Side-chain requirements of a minibinder against ribosomal protein uL24

A protein surface that mixes lysine and arginine with exposed aromatic and aliphatic groups poses a double problem. A binder must cover the nonpolar patches closely, yet any charge it shields from water needs a polar partner in compensation. The site considered here, on the bacterial large ribosomal subunit protein uL24, was of this kind. All structures and binding effects described below were computed predictions, and none was measured.

The target had the sequence: MGMRIKKDDTVKVISGEYKGKIGKVLKTLPKEGKVIIEGVNFTKRHQRPTNQYREGGIIEREAPIYACKVMVVCPNCDKPTRVGHKKLESGEKVRVCKKCGEIIDKV

The starting design, a helical minibinder of 69 residues, had the sequence: DVPALFGEAADKMERLERQGRMDPAILRQFNRLFYDYEGTDGELTEAQSERFMRRLNNVIARLERKLAQ

Predicted structure:
């Protein structure tokens, strides 16, 4: 069993504080059941000075949100959708859009 | 419905996390349930749906008791 949402998916937040927001998945955290979405759920962090970031201070970064609060947006029909699976003749298992039936997995 | 209950549980878990009071045992219960649900591809019989709702309501009840403390 694994998380159906993958890095680089476009997702829509369907519940909670960020409902309606759309963004790209930057990272998945399957053990926690969470994802990090570009432009969603910013929190403040103390950034220590480094050679590349000399100022340091408080910065905002996207923090994880629960994966159950988002749906994948199908790249083919542009609708939030549940994700199914099918096995190709090659033996490869791919994700499919439950609404339009097209394959979601691209490169 | 089942997706709405998952959202409700997640909201309550986030409230507890902000307070530093989230119980890892409840998180494990929630995650097992979520991944079980994901494994169905969202195609549930009426009986399966009722079973998931009962399990979710149990998680939500645990979360509500924690929030009330």

In the starting model, the binder's first helix lay against target Tyr66, Cys68 and Lys69 and formed a salt bridge with target Lys34. Its second helix shared the patch around Tyr66 and extended toward the target's amino terminus, while acidic residues in the following loop paired with target Arg4 and Lys98. A script chose the substitutions, and each was made on the best design so far, termed the incumbent, and judged against it.

With Ala10→Val in the binder's first helix, the predicted interaction was essentially undisturbed. Alanine had packed against target Tyr66 and Lys69, whereas valine touched Tyr66 and Cys68. Contacts shifted elsewhere too: binder Asp11 lost its salt bridge to target Lys69, for example, and binder Asp41 gained one to target Lys98. The slightly larger side chain appeared to be accommodated without net benefit, and the starting design remained the incumbent.

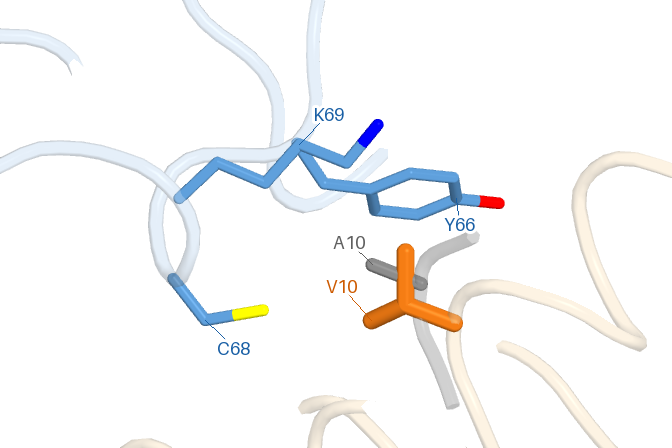
Binder Ala10→Val, with the old side chain in gray, the new one in orange, and target Tyr66, Cys68 and Lys69 in blue. The close-ups each come from a single predicted structure, whose polar contacts are dashed; the text follows the consensus of the predictions, so the two can differ.

By the model's reckoning, the Glu17→Arg variant was a weaker binder than the incumbent. This first-helix glutamate had formed a salt bridge with target Lys34, and had both hydrogen-bonded to and rested against target Tyr66. Arginine kept none of these contacts and placed a positive charge near Lys34, while binder Glu14 switched its salt bridge from target Lys69 to Lys34. The lost contacts and the repulsion plausibly both contributed, and glutamate was retained.

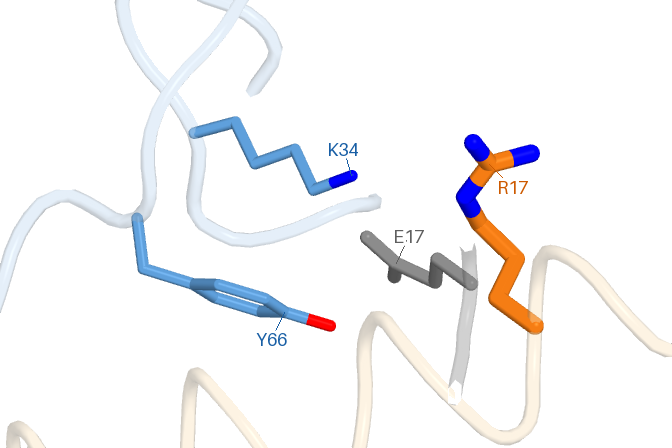
Binder Glu17→Arg beside target Lys34 and Tyr66.

Applied to this binder, Glu14→Asp was predicted to be neutral for binding. Although shorter by a methylene group, aspartate still reached from the first helix to pack against target Tyr66 and pair with target Lys69. Binder Phe30 lost its contact with Tyr66, at no evident cost. Either acid seemed to serve, and the incumbent stood.

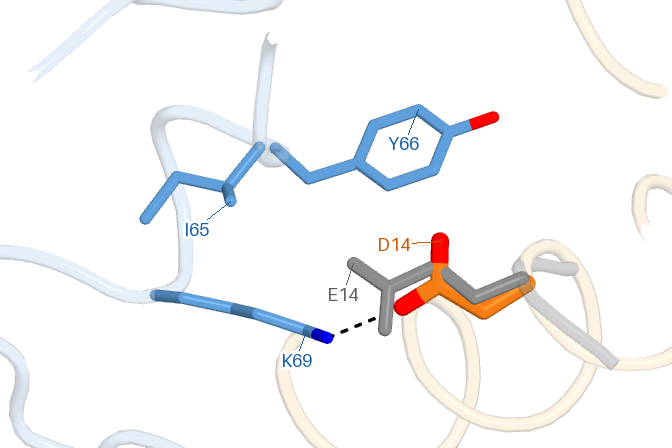
Binder Glu14→Asp with target Ile65, Tyr66 and Lys69.

With Ala10→Leu introduced, the predicted affinity fell sharply. Alanine had sat against target Tyr66 and Lys69, but the leucine variant could not be placed reliably on the target, so its contacts were unknown. Since valine had been tolerated, the likeliest inference was a size limit, with leucine projecting too far for the helix to settle against this patch. The variant was discarded.

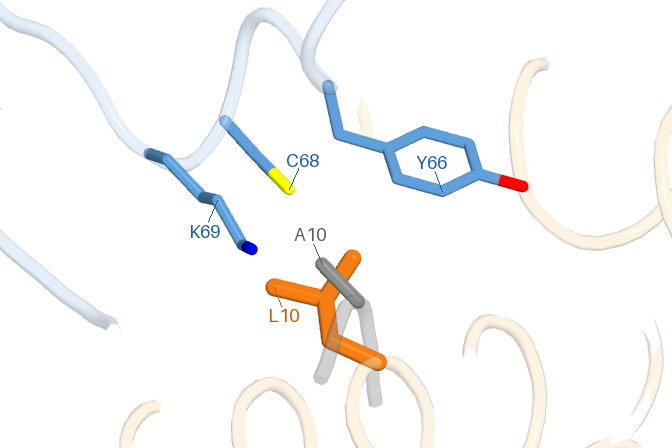
Binder Ala10→Leu with target Tyr66, Cys68 and Lys69.

The computed verdict on Asp1→Ser, at the binder's amino terminus, was that binding improved. Neither residue made a persistent contact with the target. The only contact gained was a backbone hydrogen bond between binder Asp41 and target Lys98, far along the chain, so the contacts offered no direct explanation. The variant became the incumbent, and Ser1 was carried forward.

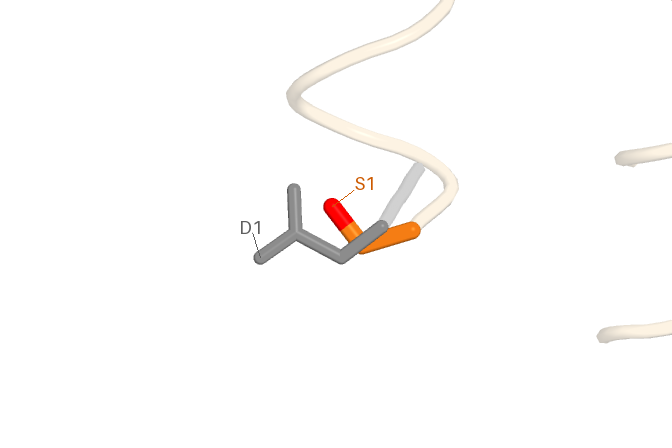
Binder Asp1→Ser, with no target residue near enough to be drawn.

When Gly7→Phe was evaluated, the resulting design was predicted to bind more tightly than the incumbent. Glycine, in the first helix, had only grazed target Ser15, whereas the phenyl ring packed against both Ile14 and Ser15 of the target. Packing was lost between binder Leu27 and target Tyr66, and between binder Tyr37 and target Arg82. Burial of additional nonpolar surface probably outweighed those losses, and replacing a flexible glycine may also have steadied the helix. Phe7 joined Ser1 in the new incumbent.

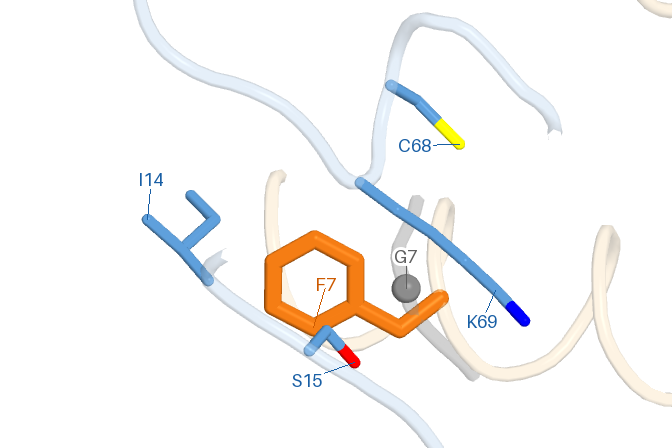
Binder Gly7→Phe with target Ile14, Ser15, Cys68 and Lys69.

Gly39→Asp, at the end of the second helix, left the modelled interaction about as strong as before. Glycine had made only marginal contact with target Arg4, while aspartate formed a salt bridge with it and touched target Met1. Because binder Glu38 and Asp41 already engaged that arginine, another carboxylate may have added too little to repay its loss of hydration. The substitution was not kept.

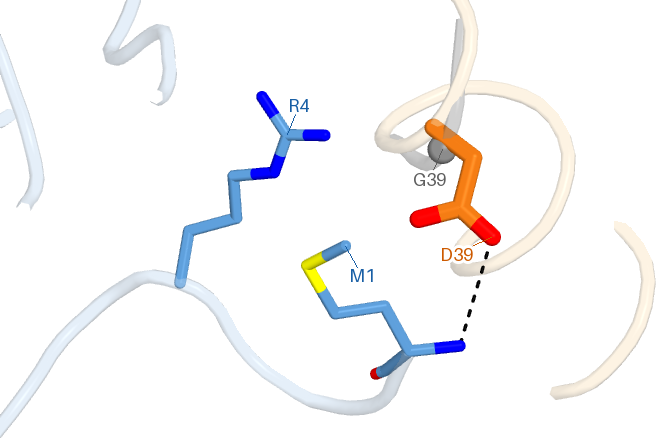
Binder Gly39→Asp near target Met1 and Arg4.

The model rated the Glu38→Asp variant about as good a binder as the incumbent. The shorter acid, also in the second helix, still lay against target Arg4 but lacked the backbone hydrogen bond that glutamate had made with it. Binder Tyr35 meanwhile gained a contact with target Gly2. The hydrogen bond was apparently dispensable or compensated, and Glu38 stayed.

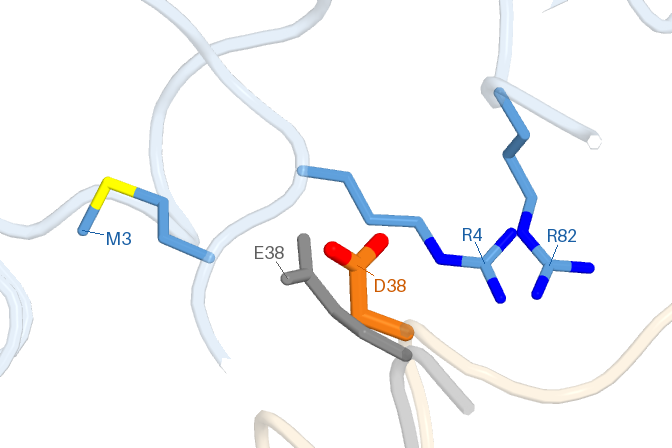
Binder Glu38→Asp with target Met3, Arg4 and Arg82.

Applied to the second helix, Tyr35→Leu was predicted to have little effect on binding. Tyrosine had packed against target Met1 and Met3 and hydrogen-bonded to the backbone of target Pro30, whereas leucine scarcely reached the methionines. Binder Asn31, however, gained hydrogen bonds to the target backbone at Pro30 and Gly33, which may have offset the loss. The incumbent was unchanged.

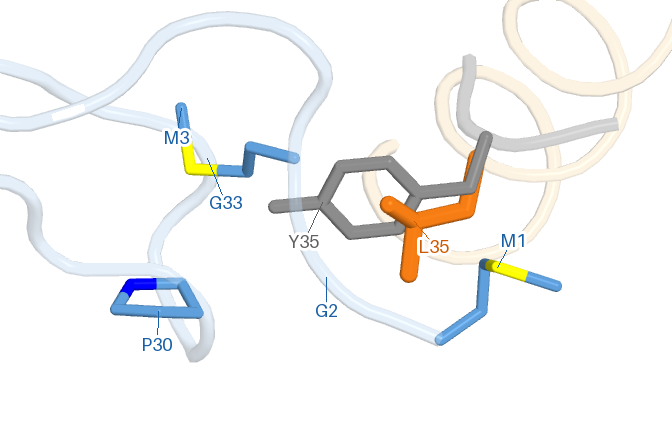
Binder Tyr35→Leu with target Met1, Gly2, Met3, Pro30 and Gly33.

With Asp11→His introduced into the first helix, the computed affinity held steady. Aspartate had formed a salt bridge with target Lys69, and histidine found no lasting partner. Binder Glu14 still paired with the same lysine, which could explain why the loss mattered so little. Histidine was not adopted.

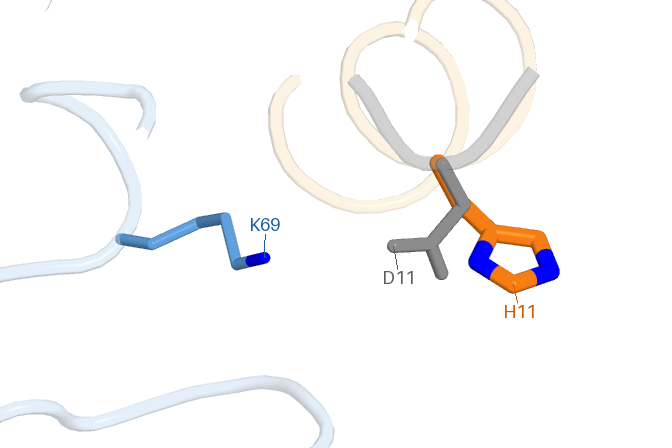
Binder Asp11→His beside target Lys69.

For Asp11→Asn, the verdict was that predicted binding stayed level. The neutral amide replaced the salt bridge to target Lys69 with a hydrogen bond. Elsewhere, binder Glu43 lost its pairing with target Lys98, and binder Tyr35 came to touch target Gly2. Together with the histidine variant, this suggested that binder position 11 did not require a negative charge, although Asp11 remained in the incumbent.

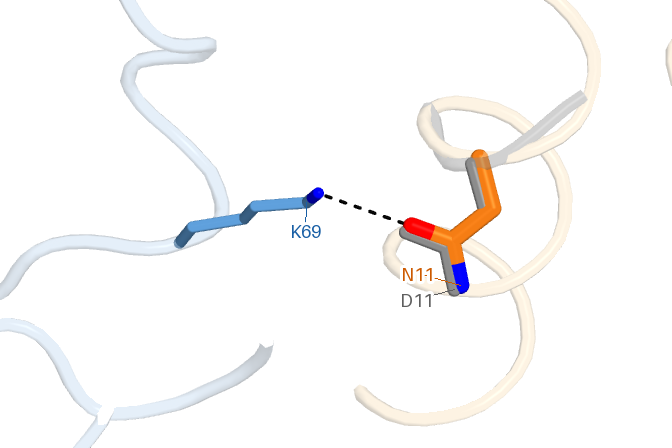
Binder Asp11→Asn beside target Lys69.

Evaluation of Glu17→Ile gave a design predicted to bind far more loosely than the incumbent. No dependable bound arrangement emerged, so the cause had to be inferred from what was removed. A branched hydrocarbon could supply neither glutamate's salt bridge to target Lys34 nor its hydrogen bond to target Tyr66, and might have left both polar groups without a partner. The substitution was rejected.

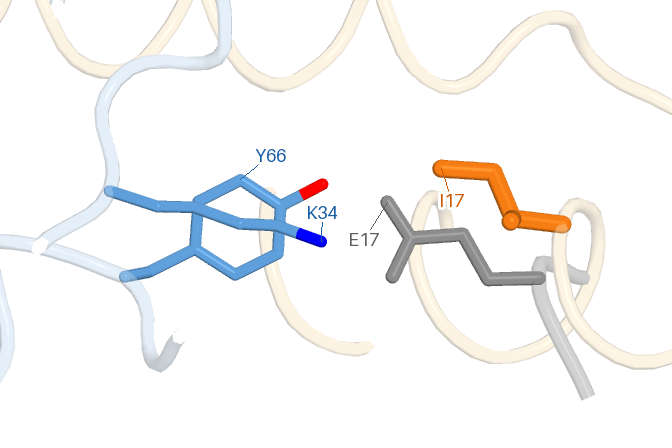
Binder Glu17→Ile, laid onto the earlier design's pose, with target Lys34 and Tyr66.

After Arg51→Asp, in the binder's third helix, the predicted interaction was undisturbed. Neither side chain engaged the target consistently. Making the binder more negative might have been expected to help against a basic site, but this charge reversal outside the interface brought no evident advantage and was not carried forward.

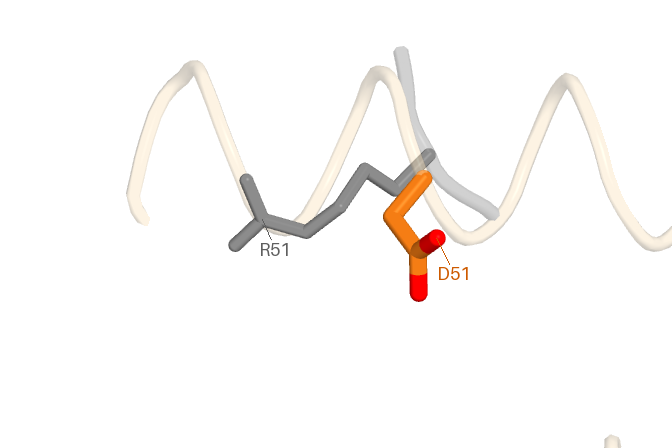
Binder Arg51→Asp, with no target residue close enough to appear.

By the model's reckoning, the Gly42→Trp variant was a much weaker binder than the incumbent. Glycine had lightly brushed target Arg82 from the loop after the second helix, and with tryptophan the complex could no longer be modelled with confidence. The indole may have been too bulky, or the loop may have needed backbone angles that glycine adopts most easily. Either could have displaced the flanking binder residues Asp41 and Glu43 from target Arg4 and Lys98. Glycine was retained.

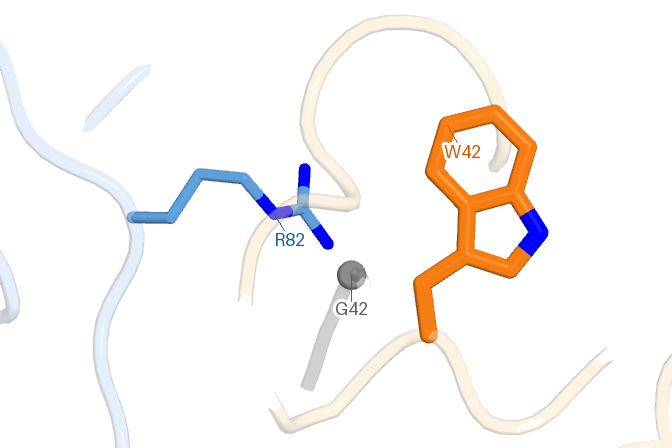
Binder Gly42→Trp, superimposed on the earlier design's pose, with target Arg82.

Applied to the incumbent, Tyr37→Phe was predicted to be neutral for binding. This second-helix tyrosine had hydrogen-bonded to target Arg82 in the starting design but only skimmed it in the incumbent, and phenylalanine made no stable contact. The hydroxyl group therefore seemed to contribute little, and the incumbent stood.

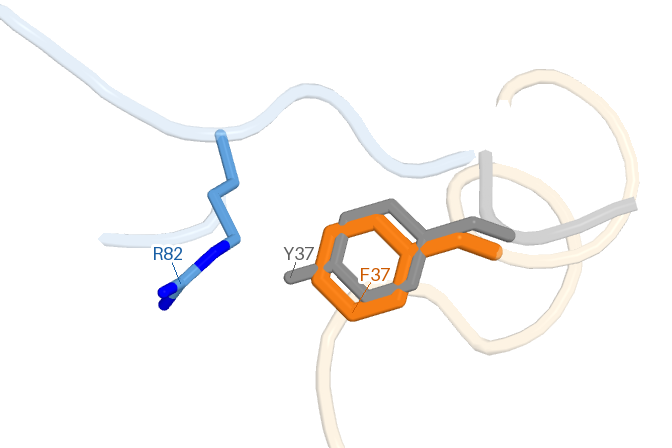
Binder Tyr37→Phe near target Arg82.

With Glu17→Met introduced, the predicted affinity dropped steeply. As with isoleucine, the carboxylate that had engaged target Lys34 and Tyr66 was gone, and the binder found no reliable placement. Methionine is flexible and unbranched, so branching was unlikely to be the shared cause. Nor could repulsion be the whole account at this position, since both uncharged residues had fared badly. Loss of the carboxylate was common to all three replacements, and Glu17 was kept.

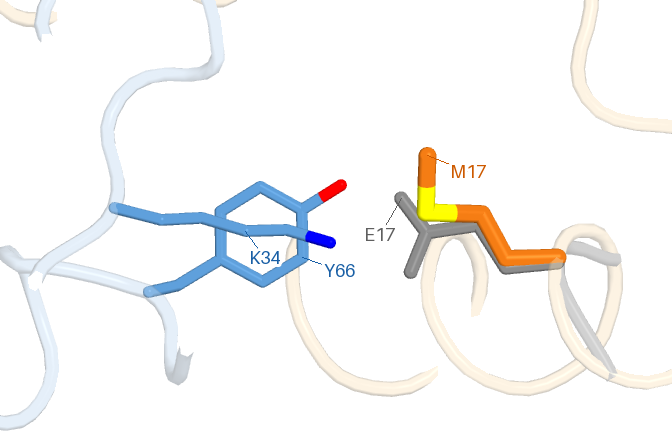
Binder Glu17→Met, overlaid on the earlier design's pose, with target Lys34 and Tyr66.

The best design overall carried Asp1→Ser and Gly7→Phe, had a confidently modelled interface, and was predicted to bind far better than the starting design. Its sequence was: SVPALFFEAADKMERLERQGRMDPAILRQFNRLFYDYEGTDGELTEAQSERFMRRLNNVIARLERKLAQ

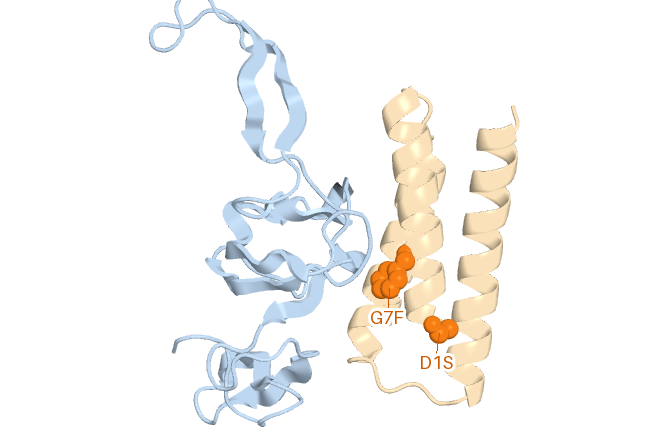
The whole final complex, with the target in pale blue, the binder in pale orange, and the side chains that differ from the start, Ser1 and Phe7, as orange spheres.

Taken together, the predictions favored a binder that covered the target's patch from Tyr66 to Cys68 with nonpolar side chains and met the neighboring lysines with acids. Binder Phe6, Ala10, Met13, Phe30 and Phe34 supplied that cover, although among these only position 10 was varied, and it called for a small residue such as alanine or valine. Phenylalanine at binder position 7 usefully extended the packing to target Ile14 and Ser15. The clearest polar preference was for glutamate at binder position 17, engaging both Lys34 and Tyr66 of the target, while either acid served at position 14 opposite target Lys69. Serine was favored over aspartate at position 1, for reasons the contacts left unclear.

Binder positions 11, 35, 37, 38, 39 and 51 tolerated the individual substitutions tried, so a salt bridge or hydrogen bond gained or lost was not by itself a guide to predicted affinity. What the predictions disfavored was a residue as large as leucine at position 10, a basic or nonpolar replacement for Glu17, and tryptophan in place of Gly42, within the acidic loop that faced target Arg4 and Lys98.